# Recognizing a DUF4160 protein with a nanobody

A site that combines exposed backbone, nonpolar side chains and charges of both signs asks a binder to supply hydrogen bonds, close packing and countercharges all at once. The target here, a bacterial DUF4160 domain-containing protein, presents such a site across its N-terminal loop, its strands and a nearby helix. The binder is a 119-residue nanobody (VHH). Every structure and binding outcome described here is a computational prediction, not a measurement.

Target sequence: MPTVLRIGPYRFFFYSNENAEPAHIHIQREKMLAKFWLKPVALASSTRFAPEELRKLEQLVVENRDTFLEAWNGYFSS

Starting design: QVQLQESGGGLVQAGGSLRLSCAASGYTGSFDTTGWYRQAPGKEREFVAAIFGNGNAIFADSVKGRFTISRDNAKNTVYLQMNSLKPEDTAVYYCAADEDVGGRAIEYWGQGTQVTVSS

Folding the sequences together gives this model.
């Protein structure tokens, strides 16, 4: 579960075995989890996050989309 | 016990260079990710750069083209090479590392090193 970067209380990361899926990013705060697609940015799933916080997370993913795509491509390159 | 120690900070004129080091002790494995973050007074801590276990790296837009990051596995140390420094790069720089233990990420942080860029 390599961490990509941290913003405030949020950890942004990949699972190491998901290279066959479309590009996405996982987000964790405490026991709360979310998954966002990156092409385009859209919520894929979430656990325990409130809707208002999910909107904040979407904005963070939009603002950092190119960084997350660069990390995805760099991590999963063969 | 795992400890991260930053070094290499200091005062430098704009346009100058510094190399920061993040040395890890008390750990015999490898981190999934080692990253650099910075915090200027009155601002939130922000991402600067990270290096993954496979050697690939990512950078914040504000430092792309000026900073590079590397790892020396023999010394268990990650370096941040900062070139073409600007006054807005002034901050306390922290290194952070993540270890996967039983499917959980354990984060470690250094104490920070001050970088001051004068105009």
């Amino acid at each position: 579960m390599p961490t990509v970067l941290r913003i405030g209380p949020y950890r942004f990361f990949f699972y190491s075995n998901e290279n066959a899926e479309p590009a996405h990013i996982h987000i964790q705060r405490e026991k709360m989890l979310a998954k966002f697609w990156l092409k385009p940015v859209a919520l894929a799933s979430s656990t325990r996050f409130a809707p208002e916080e999910l909107r904040k997370l979407e904005q963070l993913v939009v603002e950092n989309r190119d960084t997350f795509l660069e990390a995805w491509n760099g991590y999963f390159s063969s | 016990q795992v400890q991260l120690q930053e070094s290499g900070g200091g005062l430098v004129q704009a346009g100058g260079s510094l190399r920061l080091s993040c040395a890890a002790s008390g750990y015999t494995g490898s981190f999934d990710t080692t990253g650099w973050y910075r915090q200027a007074p009155g601002k939130e801590r922000e991402f600067v750069a990270a290096i993954f276990g496979n050697g690939n790296a990512i950078f914040a837009d504000s430092v792309k083209g000026r900073f590079t990051i590397s790892r020396d596995n023999a010394k268990n140390t990650v370096y941040l090479q900062m070139n073409s420094l600007k006054p807005e790069d002034t901050a306390v720089y922290y290194c952070a590392a993540d270890e996967d233990v039983g499917g959980r990420a354990i984060e470690y942080w250094g104490q920070g090193t001050q970088v001051t860029v004068s105009s």

Numbering is sequential along each chain and follows no antibody scheme. In the starting design, T33 of CDR1 meets target T3, while framework residues Y37 and F47 lie against target R6 and L5. CDR2 residues F52, N56 and I58 face the helix, where framework K64 pairs with target E70. From CDR3, D98 and E107 form salt bridges with target R6, and A105 rests against target R11.

Each round tests a variant of the best design so far, and substitutions are carried forward only when the variant ranks higher.

## Round 1: T33Y

Binder T33 lies against target T3 and hydrogen-bonds to its backbone. Carrying T33Y, the binder is predicted to attach far less firmly. No reliable bound arrangement emerges, plausibly because a phenol ring cannot fit where the small threonine approaches the target's main chain.

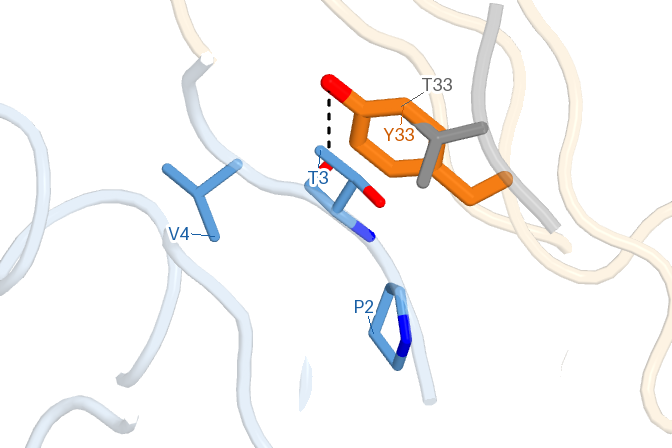
T33Y beside target P2, T3 and V4, with the old side chain in gray, the new one in orange and target residues in blue. Each close-up shows one of several predicted models, with close polar atoms joined by dashes; the description keeps to bonds found in a majority of the models.

## Round 2: D32L

D32, in CDR1, only grazes target M1 and P2. In modelled binding, the D32L variant is severely impaired. Its placement on the target is uncertain, and such light original contacts do not explain so large a loss.

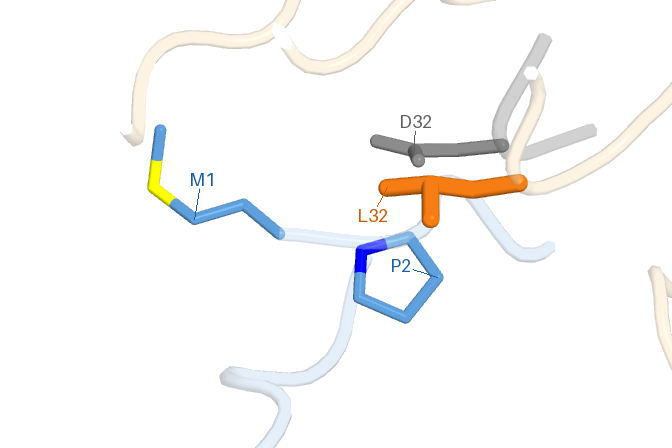
D32L beside target M1 and P2.

## Round 3: F52T

The ring of binder F52 spans target V4 on a strand and A71 on the helix. The F52T variant is predicted to bind far worse. It has no well-defined position on the target, probably because threonine is too short to cover this nonpolar patch.

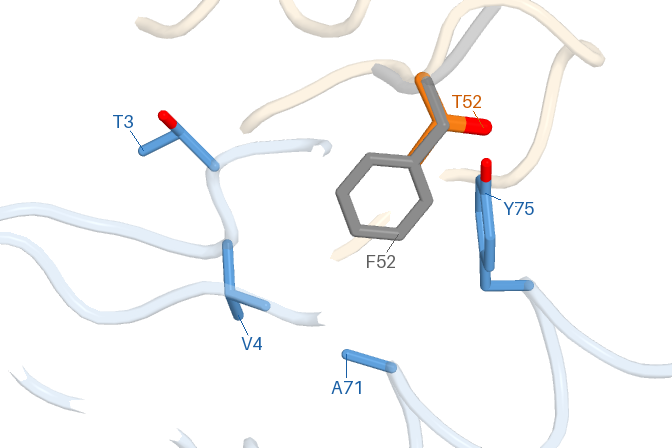
F52T laid onto the earlier design's pose, with target T3, V4, A71 and Y75.

## Round 4: R104Q

R104, in CDR3, makes glancing contact with target M1. The computed verdict on R104Q is probably no real difference in affinity. Glutamine brushes the same residue, which suggests that the positive charge contributes little. The starting design stays in place.

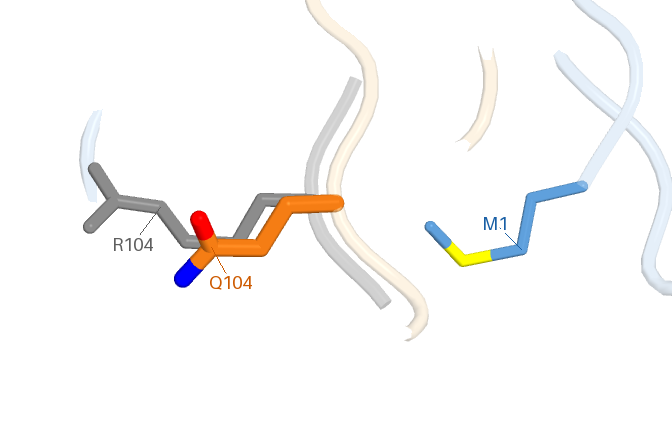
R104Q beside target M1.

## Round 5: N56Q

Binder N56 sits against G74 of the target helix and hydrogen-bonds to its backbone. As a variant of the best design so far, N56Q is expected to be about equally effective. Glutamine still touches target G74 but bonds to the backbone of E70 and Y75 instead. The exchange is apparently even, and it is not kept.

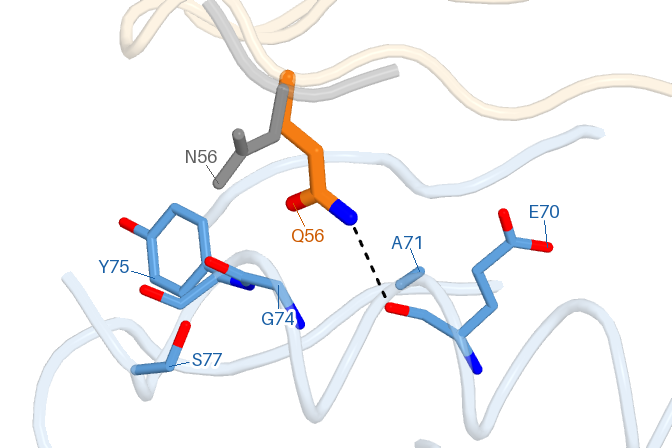
N56Q with target E70, G74 and Y75.

## Round 6: A105N

The methyl group of binder A105 rests against target R11. With A105N, the binder is predicted to attach more firmly. Asparagine preserves that contact and adds a hydrogen bond to target R6, a likely source of the gain. The substitution is carried forward.

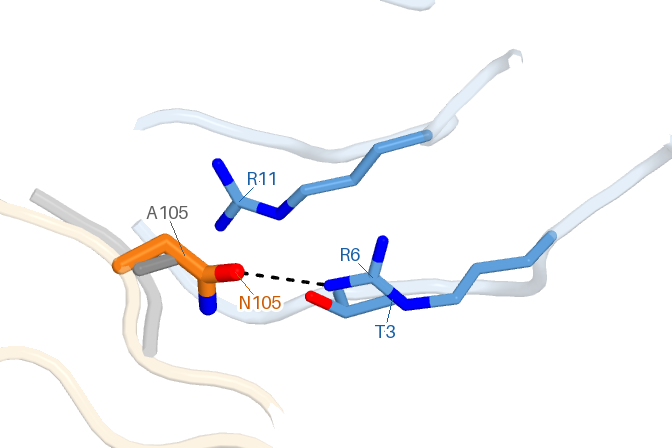
A105N with target T3, R6 and R11.

## Round 7: F52L+N54S

In CDR2, F52 covers target V4 and A71, and N54 now hydrogen-bonds to the backbone of target G74. Predicted binding is impaired in the F52L+N54S variant. L52 only skims target T3, A71 and Y75, S54 touches target Y75 without the former hydrogen bond, and binder I58 loses contact with target E70. Looser packing or the missing bond could be responsible, and this round cannot separate them.

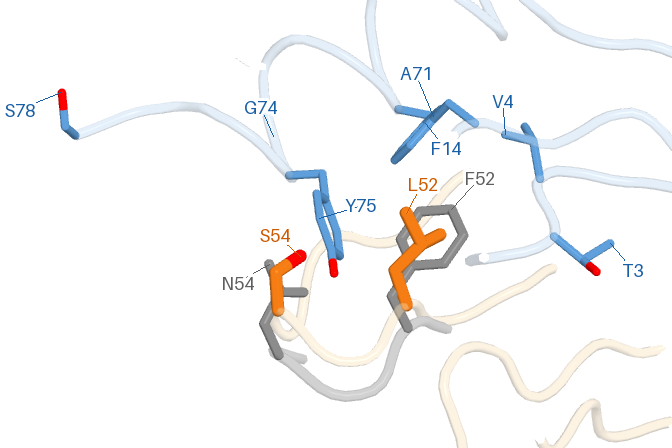
F52L+N54S with target T3, V4, A71, G74 and Y75.

## Round 8: D32Y

In the best design so far, binder D32 lies against target P2. The D32Y variant is computed to bind far worse. No dependable complex results. As with leucine, the cause may be added bulk or lost charge near the target's N-terminus.

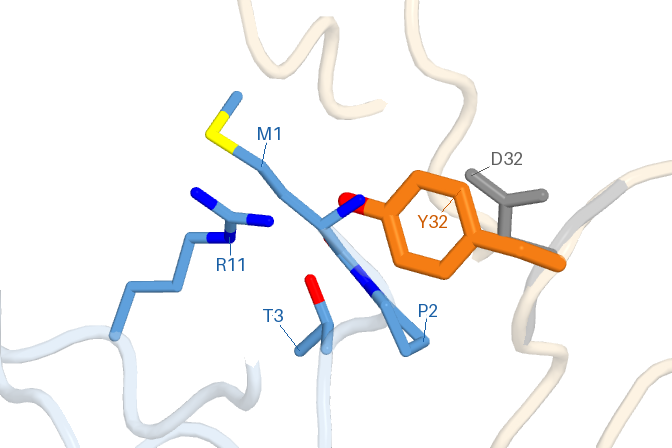
D32Y laid onto the earlier design's pose, with target M1, P2, T3 and R11.

## Round 9: T33I

T33I preserves the branched shape of binder T33, which touches target T3 and bonds to its backbone. The prediction points to a large loss in affinity. The binder cannot be placed with confidence. Isoleucine is much smaller than tyrosine yet fares badly too, suggesting a need for threonine's hydroxyl, its compactness or both.

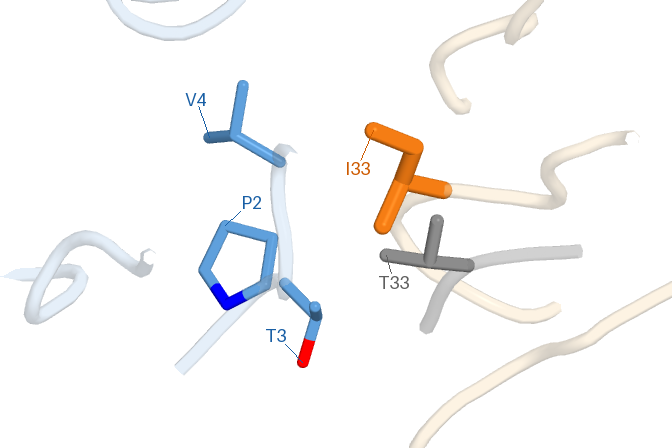
T33I beside target P2, T3 and V4.

## Round 10: D32F

D32F puts a phenyl ring where the binder's aspartate meets target P2. Relative to the best design so far, this is a far weaker predicted binder. Its position is unresolved, consistent with the idea that larger, uncharged side chains suit this spot poorly.

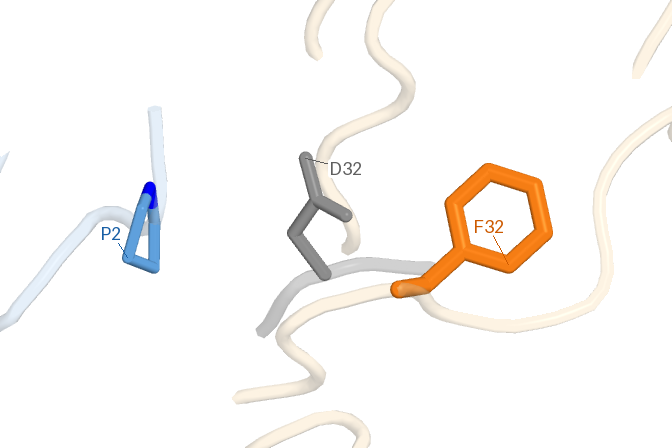
D32F beside target P2.

## Round 11: S30I+D100E

S30 in CDR1 has no lasting contact with the target, while D100 in CDR3 touches target M1 and hydrogen-bonds to its backbone. Carrying S30I+D100E, the binder is expected to attach more firmly, and both substitutions are kept.

I30 likewise finds no regular partner. E100 retains the backbone bond but not the packing, and binder N105 loses its bond to target R6. These contacts do not explain the gain, and neither substitution can be credited alone.

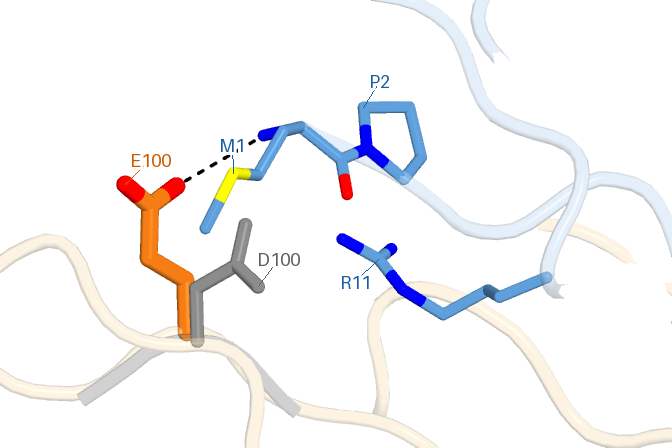
D100E with target M1, P2 and R11.

## Round 12: R104Y+N105E

Binder R104 grazes target M1, and its neighbor N105 lies against target R11. In computed binding, the R104Y+N105E variant is severely impaired. Y104 makes no persistent contact, E105 stays against target R11, and binder E100 loses its hydrogen bond to target M1. The pair may unsettle CDR3, perhaps in part by making an already acidic loop more negative.

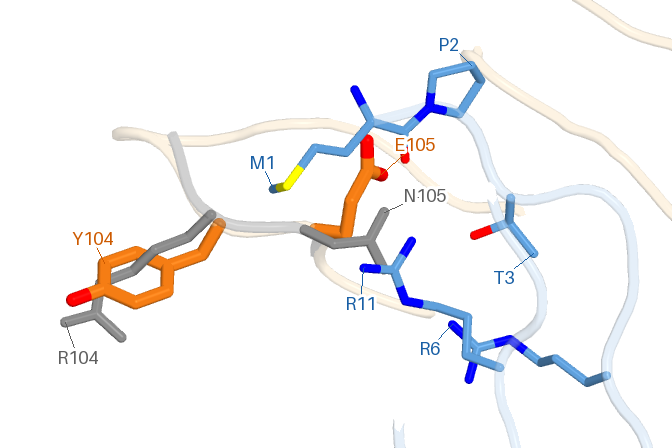
R104Y+N105E with target M1, R6 and R11.

## Round 13: N105H+E107D

Binder N105 touches target R11, while binder E107 lies along target R6 and forms a salt bridge with it. The N105H+E107D variant is predicted to bind worse. Histidine keeps the R11 contact, and aspartate keeps the salt bridge but no longer packs against R6. The shorter acid may fit less well, although histidine could also contribute to the loss.

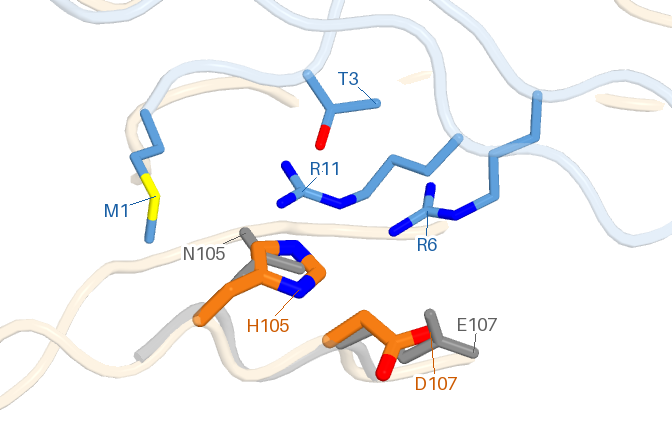
N105H+E107D with target R6 and R11.

## Round 14: N56F

N56F replaces the binder amide that touches target G74 and bonds to its backbone. The computed verdict is a large gain in affinity, and the substitution is carried forward.

The ring lies across target E70 and G74. Glycine has no side chain, so it probably leaves a flat stretch of helix that an aromatic face covers better than either amide. Elsewhere, binder F52 gains contact with target P2 and Y75, and binder D32 trades its P2 contact for a hydrogen bond to the backbone of target M1. Binder N54 loses its bond to target G74, and binder I58 its contact with target T67, so the wider interface appears to resettle.

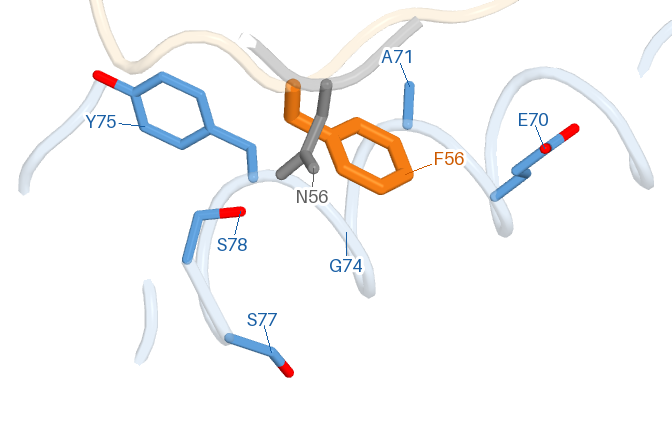
N56F with target E70, A71, G74 and Y75.

## Round 15: F56G

F56G removes the binder side chain that covers target E70 and G74. As a variant of the best design so far, it is predicted to be a far weaker binder. Glycine has no sustained contact there, binder D32 loses its bond to target M1, and binder F52 parts from target P2. This reversal suggests that the ring also helps to seat the rest of the interface.

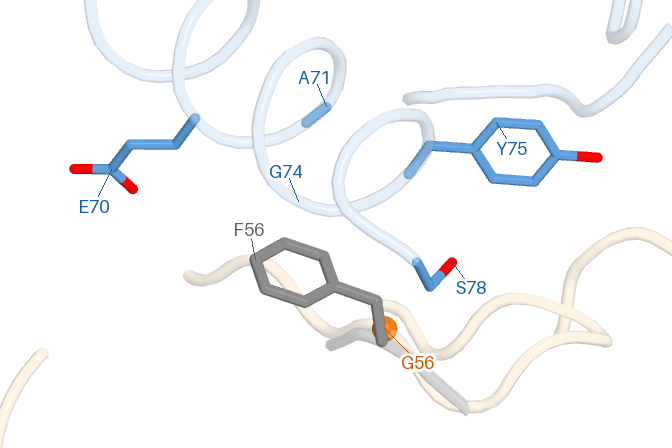
F56G with target E70, A71, G74 and Y75.

## Round 16: T33R+F52Y

Binder T33 bonds to the backbone of target T3, and binder F52 now contacts target P2, V4, A71 and Y75. With T33R+F52Y, the binder is expected to attach far less firmly. No trustworthy arrangement emerges. Earlier results at position 33 make arginine a suspect, but a tyrosine hydroxyl in a nonpolar patch may also be costly.

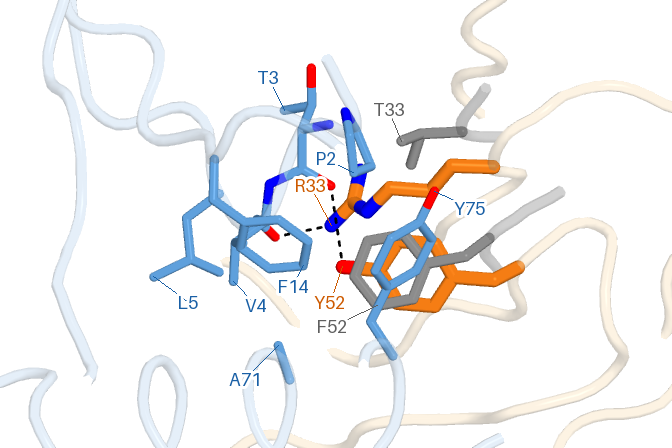
T33R+F52Y with target P2, T3, V4, A71 and Y75.

## Round 17: D98E+E100M

Binder D98 touches and hydrogen-bonds to target T3 and pairs with target R6. Binder E100 now both touches target M1 and bonds to its backbone. Modelled binding is greatly impaired in the D98E+E100M variant.

E98 retains its contacts and even adds a salt bridge with target R11. M100 touches target M1, but the hydrogen bonds to that residue from binder positions 100 and 32 disappear, as does the packing of binder N54 against target Y75. A looser hold on the N-terminus may outweigh the added ion pair, though neither substitution is tested alone.

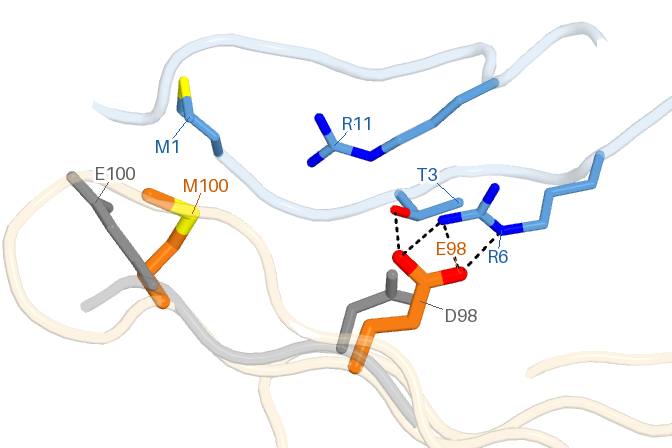
D98E+E100M with target M1, T3, R6 and R11.

## Round 18: N54S

Binder N54 now rests against target Y75 and hydrogen-bonds to its backbone. The N54S variant is predicted to bind worse. Serine holds no consistent contact, probably for lack of reach, and binder D32 exchanges its bond to target M1 for contact with P2. N54S may therefore account for some of the loss in round 7, although its surroundings differ there.

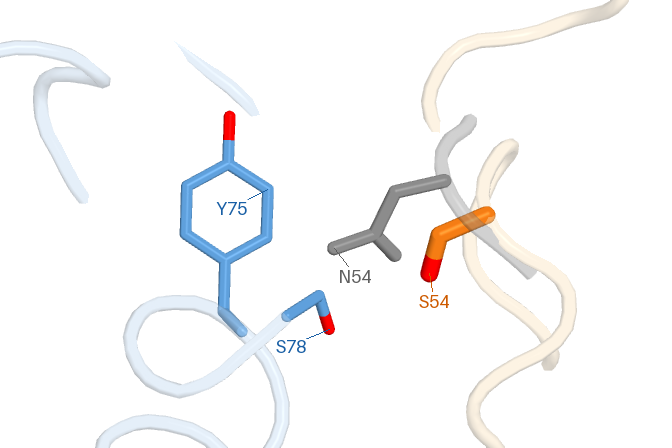
N54S beside target Y75 and S78.

## Round 19: N105E

N105E places an acid where the binder's neutral amide touches target R11. Compared with the best design so far, the variant is a weaker predicted binder. Glutamate touches target M1 and R11 without forming a salt bridge, and binder D32 loses its bond to target M1. An unpaired charge among the other CDR3 acids may cost more than the added contact returns.

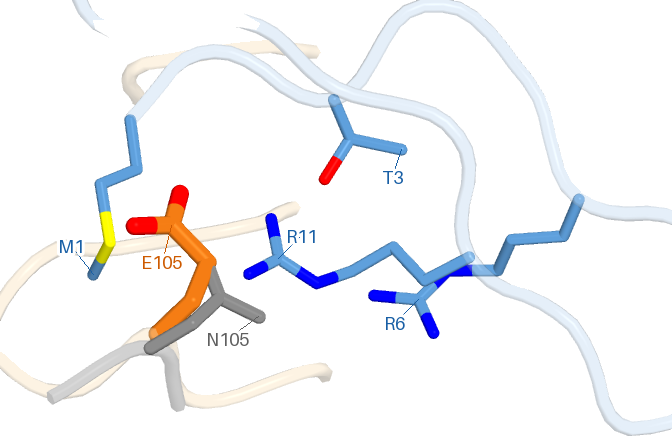
N105E with target M1, R6 and R11.

## The resulting design: S30I+N56F+D100E+A105N

The best design overall is the variant from round 14, which is predicted to bind far better than the starting design and has a confidently modelled interface.

Final sequence: QVQLQESGGGLVQAGGSLRLSCAASGYTGIFDTTGWYRQAPGKEREFVAAIFGNGFAIFADSVKGRFTISRDNAKNTVYLQMNSLKPEDTAVYYCAADEEVGGRNIEYWGQGTQVTVSS

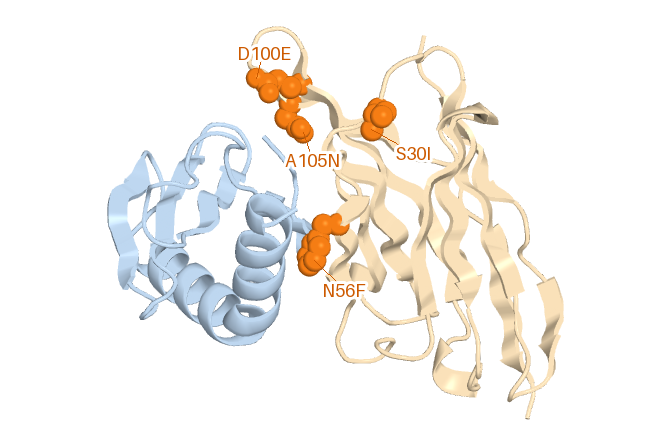
The whole final complex, with the target in pale blue, the binder in pale orange and side chains that differ from the start as orange spheres.

## What this target wants from a binder

Along the target helix, the predictions favor broad nonpolar surfaces from CDR2. Binder F56 covers target E70 and G74, and binder F52 fills the patch formed by target P2, V4, A71 and Y75. Beside them, asparagine is preferred to serine at position 54, where it reaches the target backbone.

At the target's N-terminal loop, they favor polar side chains that bond to the main chain: threonine at binder position 33 for target T3, and the binder acids D32 and E100 for target M1. The advantage of E100 is seen only together with I30.

Around the target arginines, the favored binder has D98 and E107 paired with target R6, and a neutral asparagine at position 105 against target R11. Binder Y37, F47, I58 and K64 complete the interface but are never varied, while position 104 accepts glutamine about as well as arginine.

The predictions argue against bulkier residues at binder positions 32 and 33, against shrinking the side chains at 52, 54 and 56, and against glutamate at 105. A nearby opposite charge is not enough to recommend a substitution, since fit and preserved backbone hydrogen bonds appear to matter more at this site.